Nanobody variants against a GIY-YIG domain-containing protein

The target is a GIY-YIG domain-containing protein from Alphaproteobacteria, and the sequence shown may be a single domain of it.

Target sequence: MPRERQPCVYILASKPHGTLYIGVTSDLMTRLWQHRSREVNGFTSRYGVGTLVRYEQFATMDAAIAREKQLKRRHRPWKINLIQSENPDWHDLAVGLGLPPLATR

Starting nanobody sequence: EVQLVESGGGVVQPGGSLRLSCAASGFTGIILAMYWYRQAAGIERELIATILANGYTFYVDSVKGRFTISRDNSENTMYLQMNSLRAEDTGLYYCARVEKGEKYEDYWGQGTLVTVSS

This is the structural model for those sequences.
Amino acid sequence: MPRERQPCVYILASKPHGTLYIGVTSDLMTRLWQHRSREVNGFTSRYGVGTLVRYEQFATMDAAIAREKQLKRRHRPWKINLIQSENPDWHDLAVGLGLPPLATR
Amino acid sequence: EVQLVESGGGVVQPGGSLRLSCAASGFTGIILAMYWYRQAAGIERELIATILANGYTFYVDSVKGRFTISRDNSENTMYLQMNSLRAEDTGLYYCARVEKGEKYEDYWGQGTLVTVSS
């Protein structure tokens, strides 16, 4: 089935309880591929923060942008609680979507 | 008992084309993705293309527009159509497959050699 292009807010983490990056995109799979292919092949990536630990889909980019801004304003413990509410083990959700795993450091 | 077998490599002039095949057998799990990698002499293996179970395809910039990954609906065979080949495309080409499970698992073939030379 063809993938559905939807606005998304996503959270990347360097490791469980590590550095968090919050972003918004109209095409999550393409954004993740751009990042992960460079990490897998040993190139430096501007995002550098490896694993996908949460994503949320929206009907419009305006809604996704509003959510991104809301998330960025929250303190770190709130963000960690959000992640753990549905991903307590900090699994890399991108691997379950079929993207290549990140290289071990 | 699982196997991946690459084929279709050979010697070709710059600007030429080749079609690689990757035949899978013995797999019983649910496929998540298949990949093509290449390895030039003295360089680490490079991921160049993927096809996901849902049909999404992705390519690294160095091959985008020249290479096309595809999969046979009726057989467990993946292809890489390589057009406008360049000398830097010379190398050993591997396919890989990952299946759904509790742990990430991938499987590798033996490789097929592509040589692009005048």

The site on the target has two main parts. One is a helical surface carrying Met29, Thr30, Trp33, Ser37, Val40 and Asn41, bordered by the loop residues Arg3, Glu4 and Asp27. The other runs from helical Val95, Gly96 and Leu97 into a loop extending from Gly98 to Arg105. Residues are numbered sequentially along each chain, without an antibody numbering scheme.

All structures and binding effects here are computed, and none has been measured. Each step ranks one variant against the reference, meaning the best design so far, which at first is the starting nanobody. Every substitution is in the binder.

Step 1 is Tyr35→Phe in CDR1, where the tyrosine hydrogen-bonds to the backbone of target Gly98 and rests against target Pro100. Predicted binding is reduced. The variant cannot be placed reliably on the target, but since phenylalanine lacks only the hydroxyl, loss of that hydrogen bond is the likely cause.

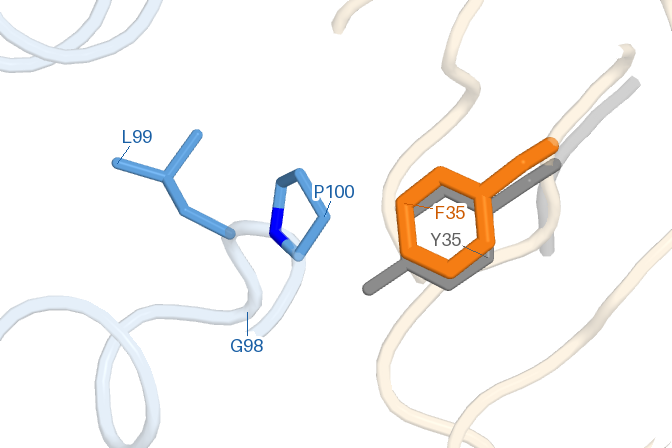
Tyr35→Phe beside target Gly98, Leu99 and Pro100, with the old side chain in gray, the new one in orange and target residues in blue. Only one of the repeated predictions is pictured each time, with dashes for its possible hydrogen bonds; the description keeps to bonds found in a majority of the models.

Step 2, Ala33→Val, enlarges a CDR1 side chain that lies against target Gly98. The substitution is predicted to destabilize the complex, and no dependable binding mode emerges. Glycine allows a close approach to the target backbone, which may leave too little room for a branched valine.

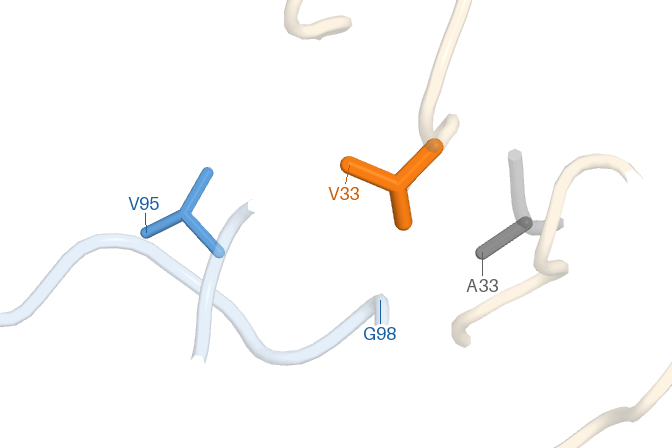
Ala33→Val with target Val95 and Gly98.

In step 3, Phe58→Ile replaces a CDR2 ring that touches target Met29, Thr30 and Trp33. This reduces predicted binding and leaves the new contacts uncertain. Isoleucine is also hydrophobic, so the broad, flat shape of the ring probably matters on this helix.

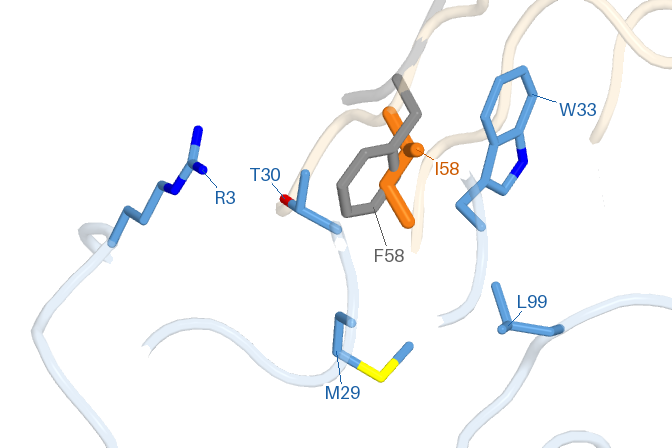
Phe58→Ile among target Arg3, Met29, Thr30, Trp33 and Leu99.

Step 4, Tyr35→Leu, returns to the tyrosine that meets target Gly98 and Pro100. Predicted binding is again reduced, with no well-defined complex. Leucine offers neither a ring to lie on the proline nor a hydroxyl for the backbone, and the missing hydroxyl is the defect it shares with phenylalanine.

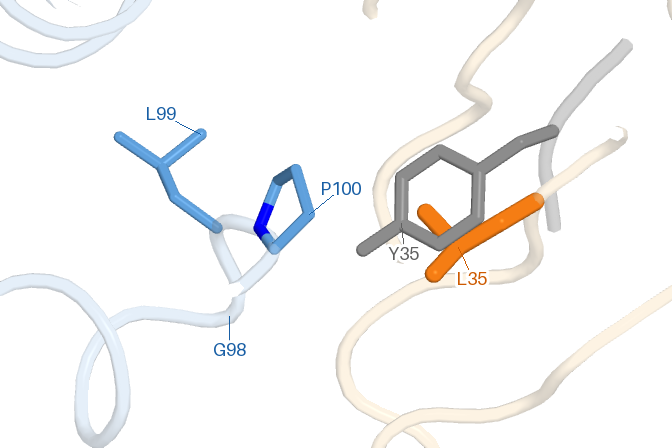
Tyr35→Leu with target Gly98, Leu99 and Pro100.

Step 5 is Tyr56→Arg in CDR2. The tyrosine hydrogen-bonds to the backbone of target Glu4 and leans on target Met29. Predicted binding is improved, and this variant becomes the reference. On the target, the arginine lies along Glu4, forms salt bridges with Glu4 and Asp27, and hydrogen-bonds to Thr30. Binder Asn54 also gains a hydrogen bond to target Glu4, while binder Thr50 loses contact with target Trp33. Pairing a long, positive side chain with this acidic edge appears to outweigh both the lost packing and the nearby positive charge of target Arg5.

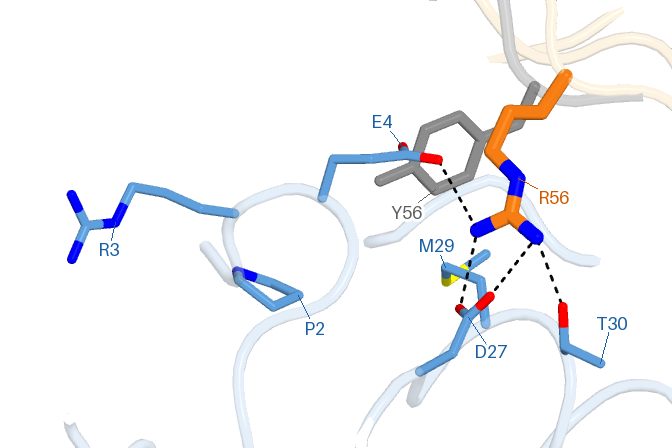
Tyr56→Arg with target residues including Glu4, Asp27, Met29 and Thr30.

Step 6 repeats Tyr35→Leu with binder Arg56 in place and the tyrosine still engaging target Gly98 and Pro100. This time predicted binding is greatly reduced. The variant has no reliable placement, suggesting that the new salt bridges cannot stand in for the tyrosine's hold on the loop.

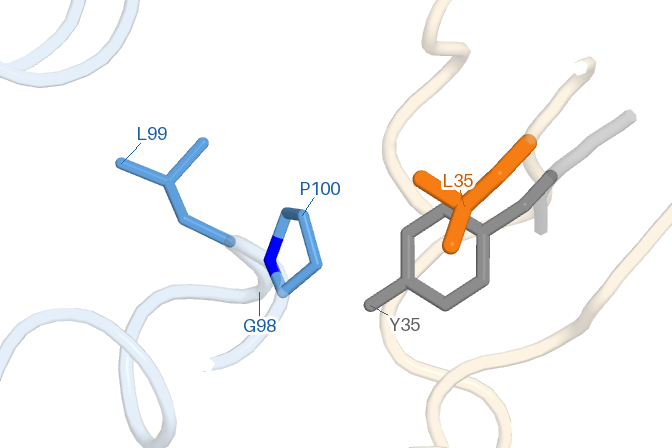
Tyr35→Leu in the Arg56 nanobody, near target Gly98, Leu99 and Pro100.

Step 7, Phe58→Thr, exchanges the ring covering target Met29, Thr30 and Trp33 for a small polar side chain. It is predicted to destabilize the complex severely. The resulting geometry is uncertain, but threonine, like isoleucine, is branched near the backbone and probably cannot cover the same surface.

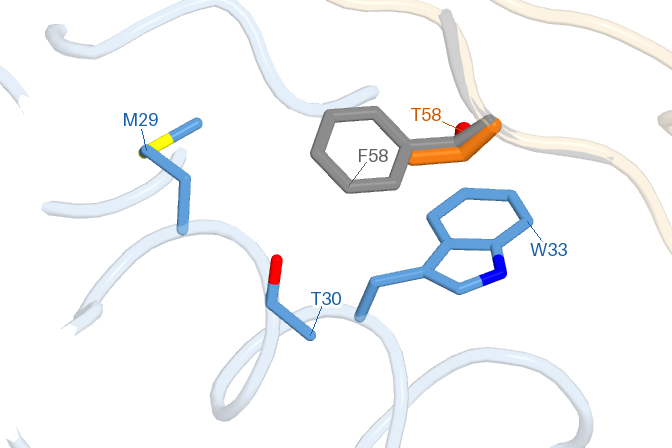
Phe58→Thr, overlaid on the reference pose, with target Met29, Thr30 and Trp33.

Step 8 makes the substitution Ile30→Arg at a CDR1 position with no consistent target contact. Predicted binding is essentially unchanged, and the isoleucine stays. The arginine finds no lasting partner either, which probably explains why so different a side chain matters so little.

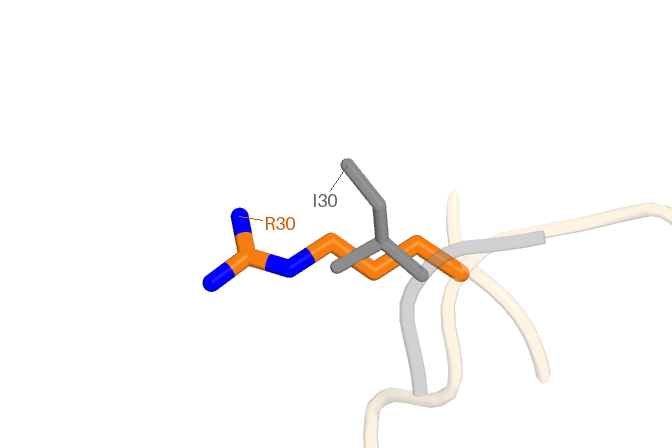
Ile30→Arg, with no target residue near enough to show.

In step 9, Leu52→Asp alters a CDR2 residue that touches target Met29 and Gly98 in the reference. A large reduction in predicted binding follows, and the model settles on no clear arrangement. A carboxylate here would probably have to shed water without gaining a positive partner, a cost that leucine avoids.

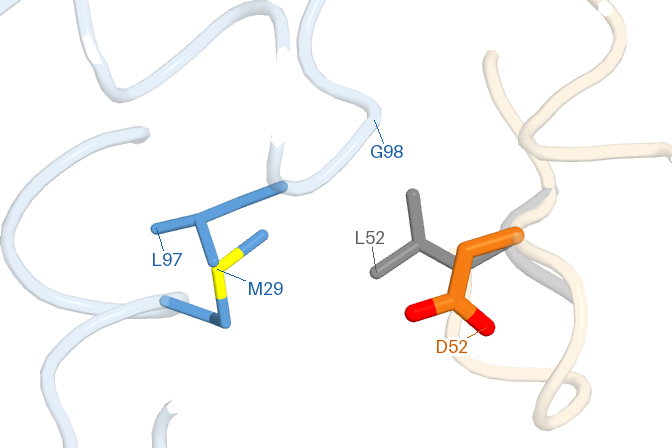
Leu52→Asp, overlaid on the reference pose, with target Met29, Leu97 and Gly98.

Step 10 is Val98→Leu in CDR3, where the valine makes no persistent contact with the target. The substitution is predicted to stabilize the complex and joins Arg56 in the reference. The leucine reaches target Val95, Gly98 and Pro101, and binder Thr50 regains its contact with target Trp33. One extra carbon seems to be enough to close a gap over this largely nonpolar stretch.

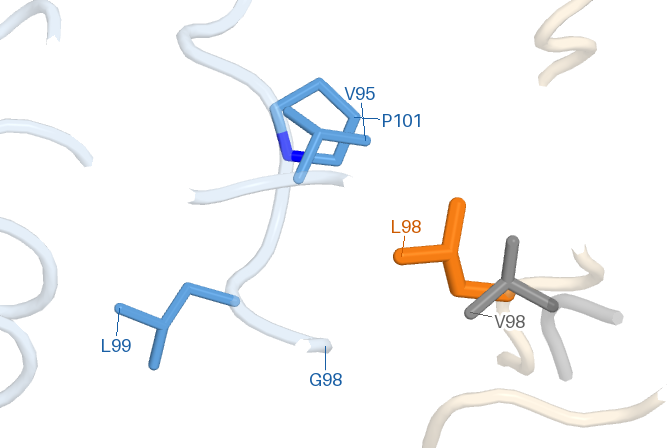
Binder Val98→Leu with target Val95, Gly98, Leu99 and Pro101.

Step 11, Leu32→Asp, changes a CDR1 residue that sits against target Gly96. Predicted binding is reduced. The aspartate keeps no regular contact, and binder Tyr104 comes away from target Pro101. A short, charged side chain probably favors solvent over the surface that leucine covers.

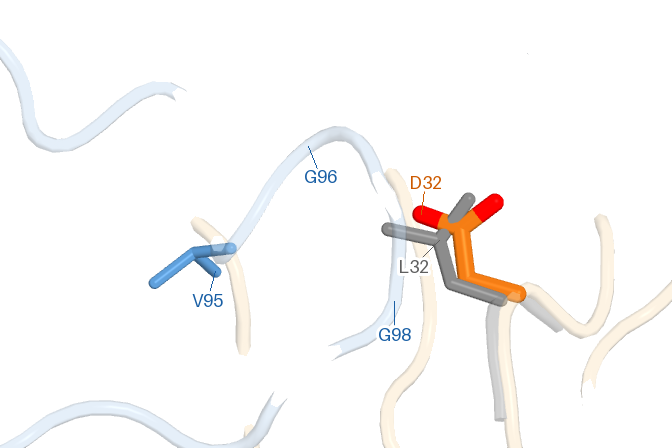
Leu32→Asp with target Val95, Gly96 and Gly98.

Step 12 is Gly29→Ser, at a CDR1 position that does not consistently touch the target. Predicted binding improves, so Ser29 is carried forward with Arg56 and Leu98. The serine makes no stable contact of its own, although binder Tyr104 shifts from target Pro101 to target Gly96. The contacts do not clearly explain the gain; one possibility is that replacing glycine makes CDR1 less flexible.

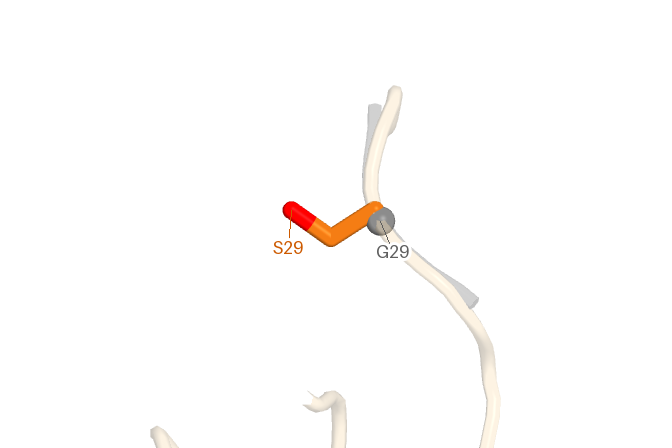
Gly29→Ser, with no target residue within drawing range.

In step 13, Asp106→Glu lengthens a CDR3 side chain that hydrogen-bonds to target Thr104. This leaves predicted binding about the same, and the reference keeps its aspartate. Glutamate makes the same hydrogen bond, so either acid seems to serve. Binder Arg56 also recovers its packing and salt bridge with target Glu4, which the current reference lacks, without evident benefit.

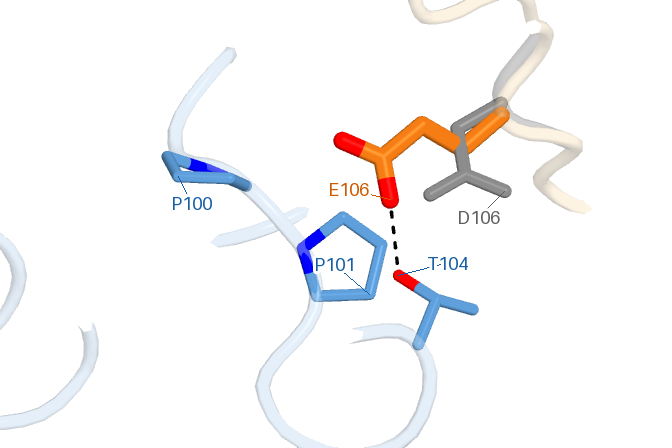
Asp106→Glu with target Pro100, Pro101 and Thr104.

Step 14, Arg56→Val, replaces the residue that forms a salt bridge with target Asp27 and a hydrogen bond with target Thr30. Predicted binding is sharply reduced. No trustworthy structure results, but a short, nonpolar valine can make neither interaction, which is the likely reason.

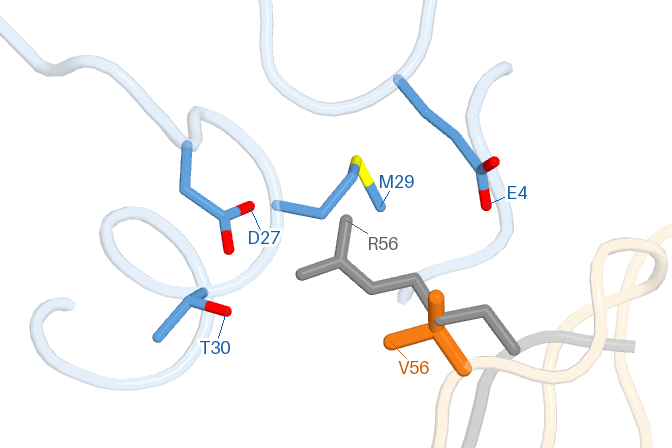
Arg56→Val with target Glu4, Asp27, Met29 and Thr30.

Step 15, Ala33→Gly, removes the methyl group resting on target Gly98. This is predicted to destabilize the complex. The new glycine only grazes target Gly98, binder Leu32 loses target Gly96, and binder Leu47 loses target Ser37, although binder Arg56 pairs with target Glu4 again. Together with the valine result, this suggests a space that alanine just fills.

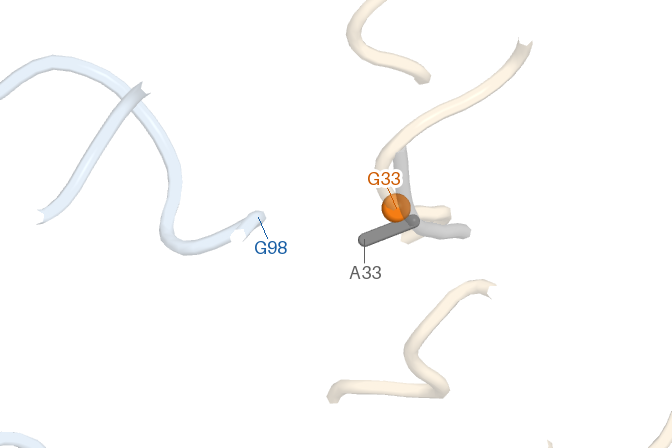
Ala33→Gly opposite target Gly98.

Step 16, Arg56→Phe, puts an aromatic ring in place of the arginine bonded to target Asp27 and Thr30. The complex is predicted to be strongly destabilized, and its geometry is unresolved. With tyrosine, valine and phenylalanine all ranking below arginine, this position appears to need positive charge and suitably placed hydrogen-bond donors more than bulk.

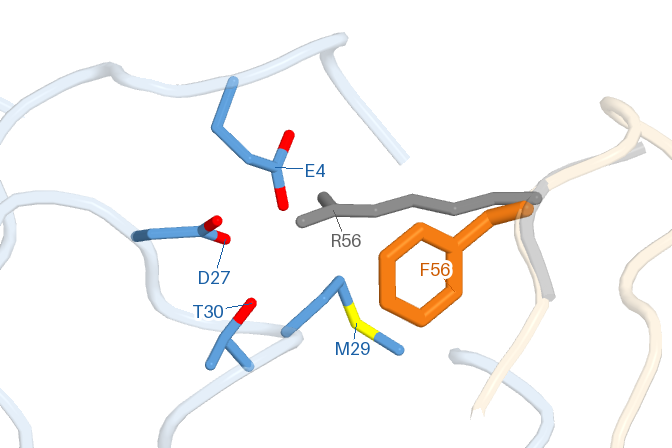
Arg56→Phe, overlaid on the reference pose, with target Glu4, Asp27, Met29 and Thr30.

Step 17 is Leu32→Ser, at the leucine touching target Gly96. Predicted binding is greatly reduced. The serine holds no steady contact, and three others disappear: binder Glu46 with target Asn41, binder Leu47 with target Ser37, and binder Leu98 with target Gly98. Since neutral serine and charged aspartate both rank below leucine, the shared problem is probably the loss of nonpolar bulk that helps seat the wider interface.

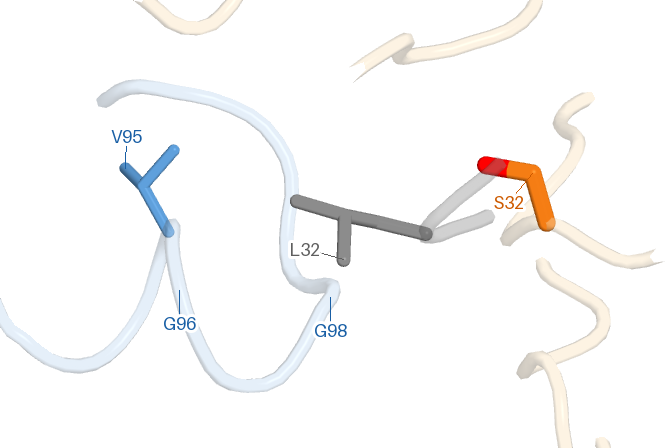
Leu32→Ser with target Val95, Gly96 and Gly98.

The highest-ranked design is the step 12 variant, Gly29→Ser/Tyr56→Arg/Val98→Leu. Its predicted binding is greatly improved over the start, and its interface is modelled with moderate confidence.

Final nanobody sequence: EVQLVESGGGVVQPGGSLRLSCAASGFTSIILAMYWYRQAAGIERELIATILANGRTFYVDSVKGRFTISRDNSENTMYLQMNSLRAEDTGLYYCARLEKGEKYEDYWGQGTLVTVSS

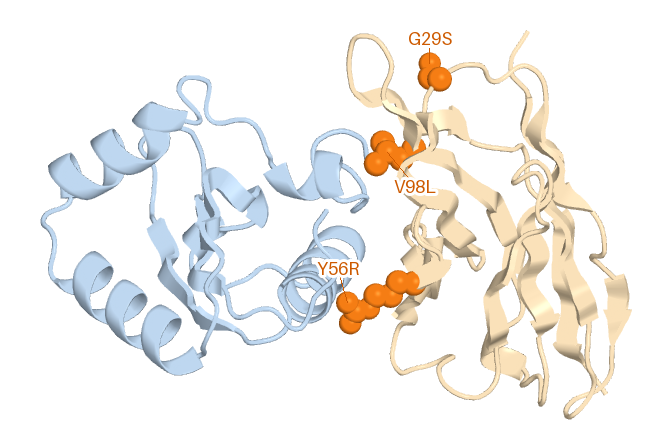
The whole final complex, with the target in pale blue, the binder in pale orange and the side chains that differ from the start as orange spheres.

The predictions favor a binder that covers both parts of the site with closely fitting, mostly nonpolar side chains and brings a positive charge to the acidic edge. On the helical side, that means an aromatic ring at binder position 58 over target Met29, Thr30 and Trp33, and arginine at 56 for target Asp27 and Thr30. Binder Glu46, Leu47, Thr50 and Tyr59 add modelled contacts on this side, though no substitution tests them.

Along the target stretch from Val95 to Pro101, the predictions favor tyrosine at binder position 35 for its hydrogen bond to the backbone, alanine at 33 for its size, and leucines at 32, 52 and 98. Serine is preferred to glycine at binder position 29 for reasons that remain unclear, while 30 tolerates arginine and 106 accepts either acid. The binder changes they disfavor are removing the hydroxyl at 35 or the ring at 58, making 33 larger or smaller, placing an uncharged hydrophobic residue at 56, and putting a short polar side chain at 32 or an acid at 52.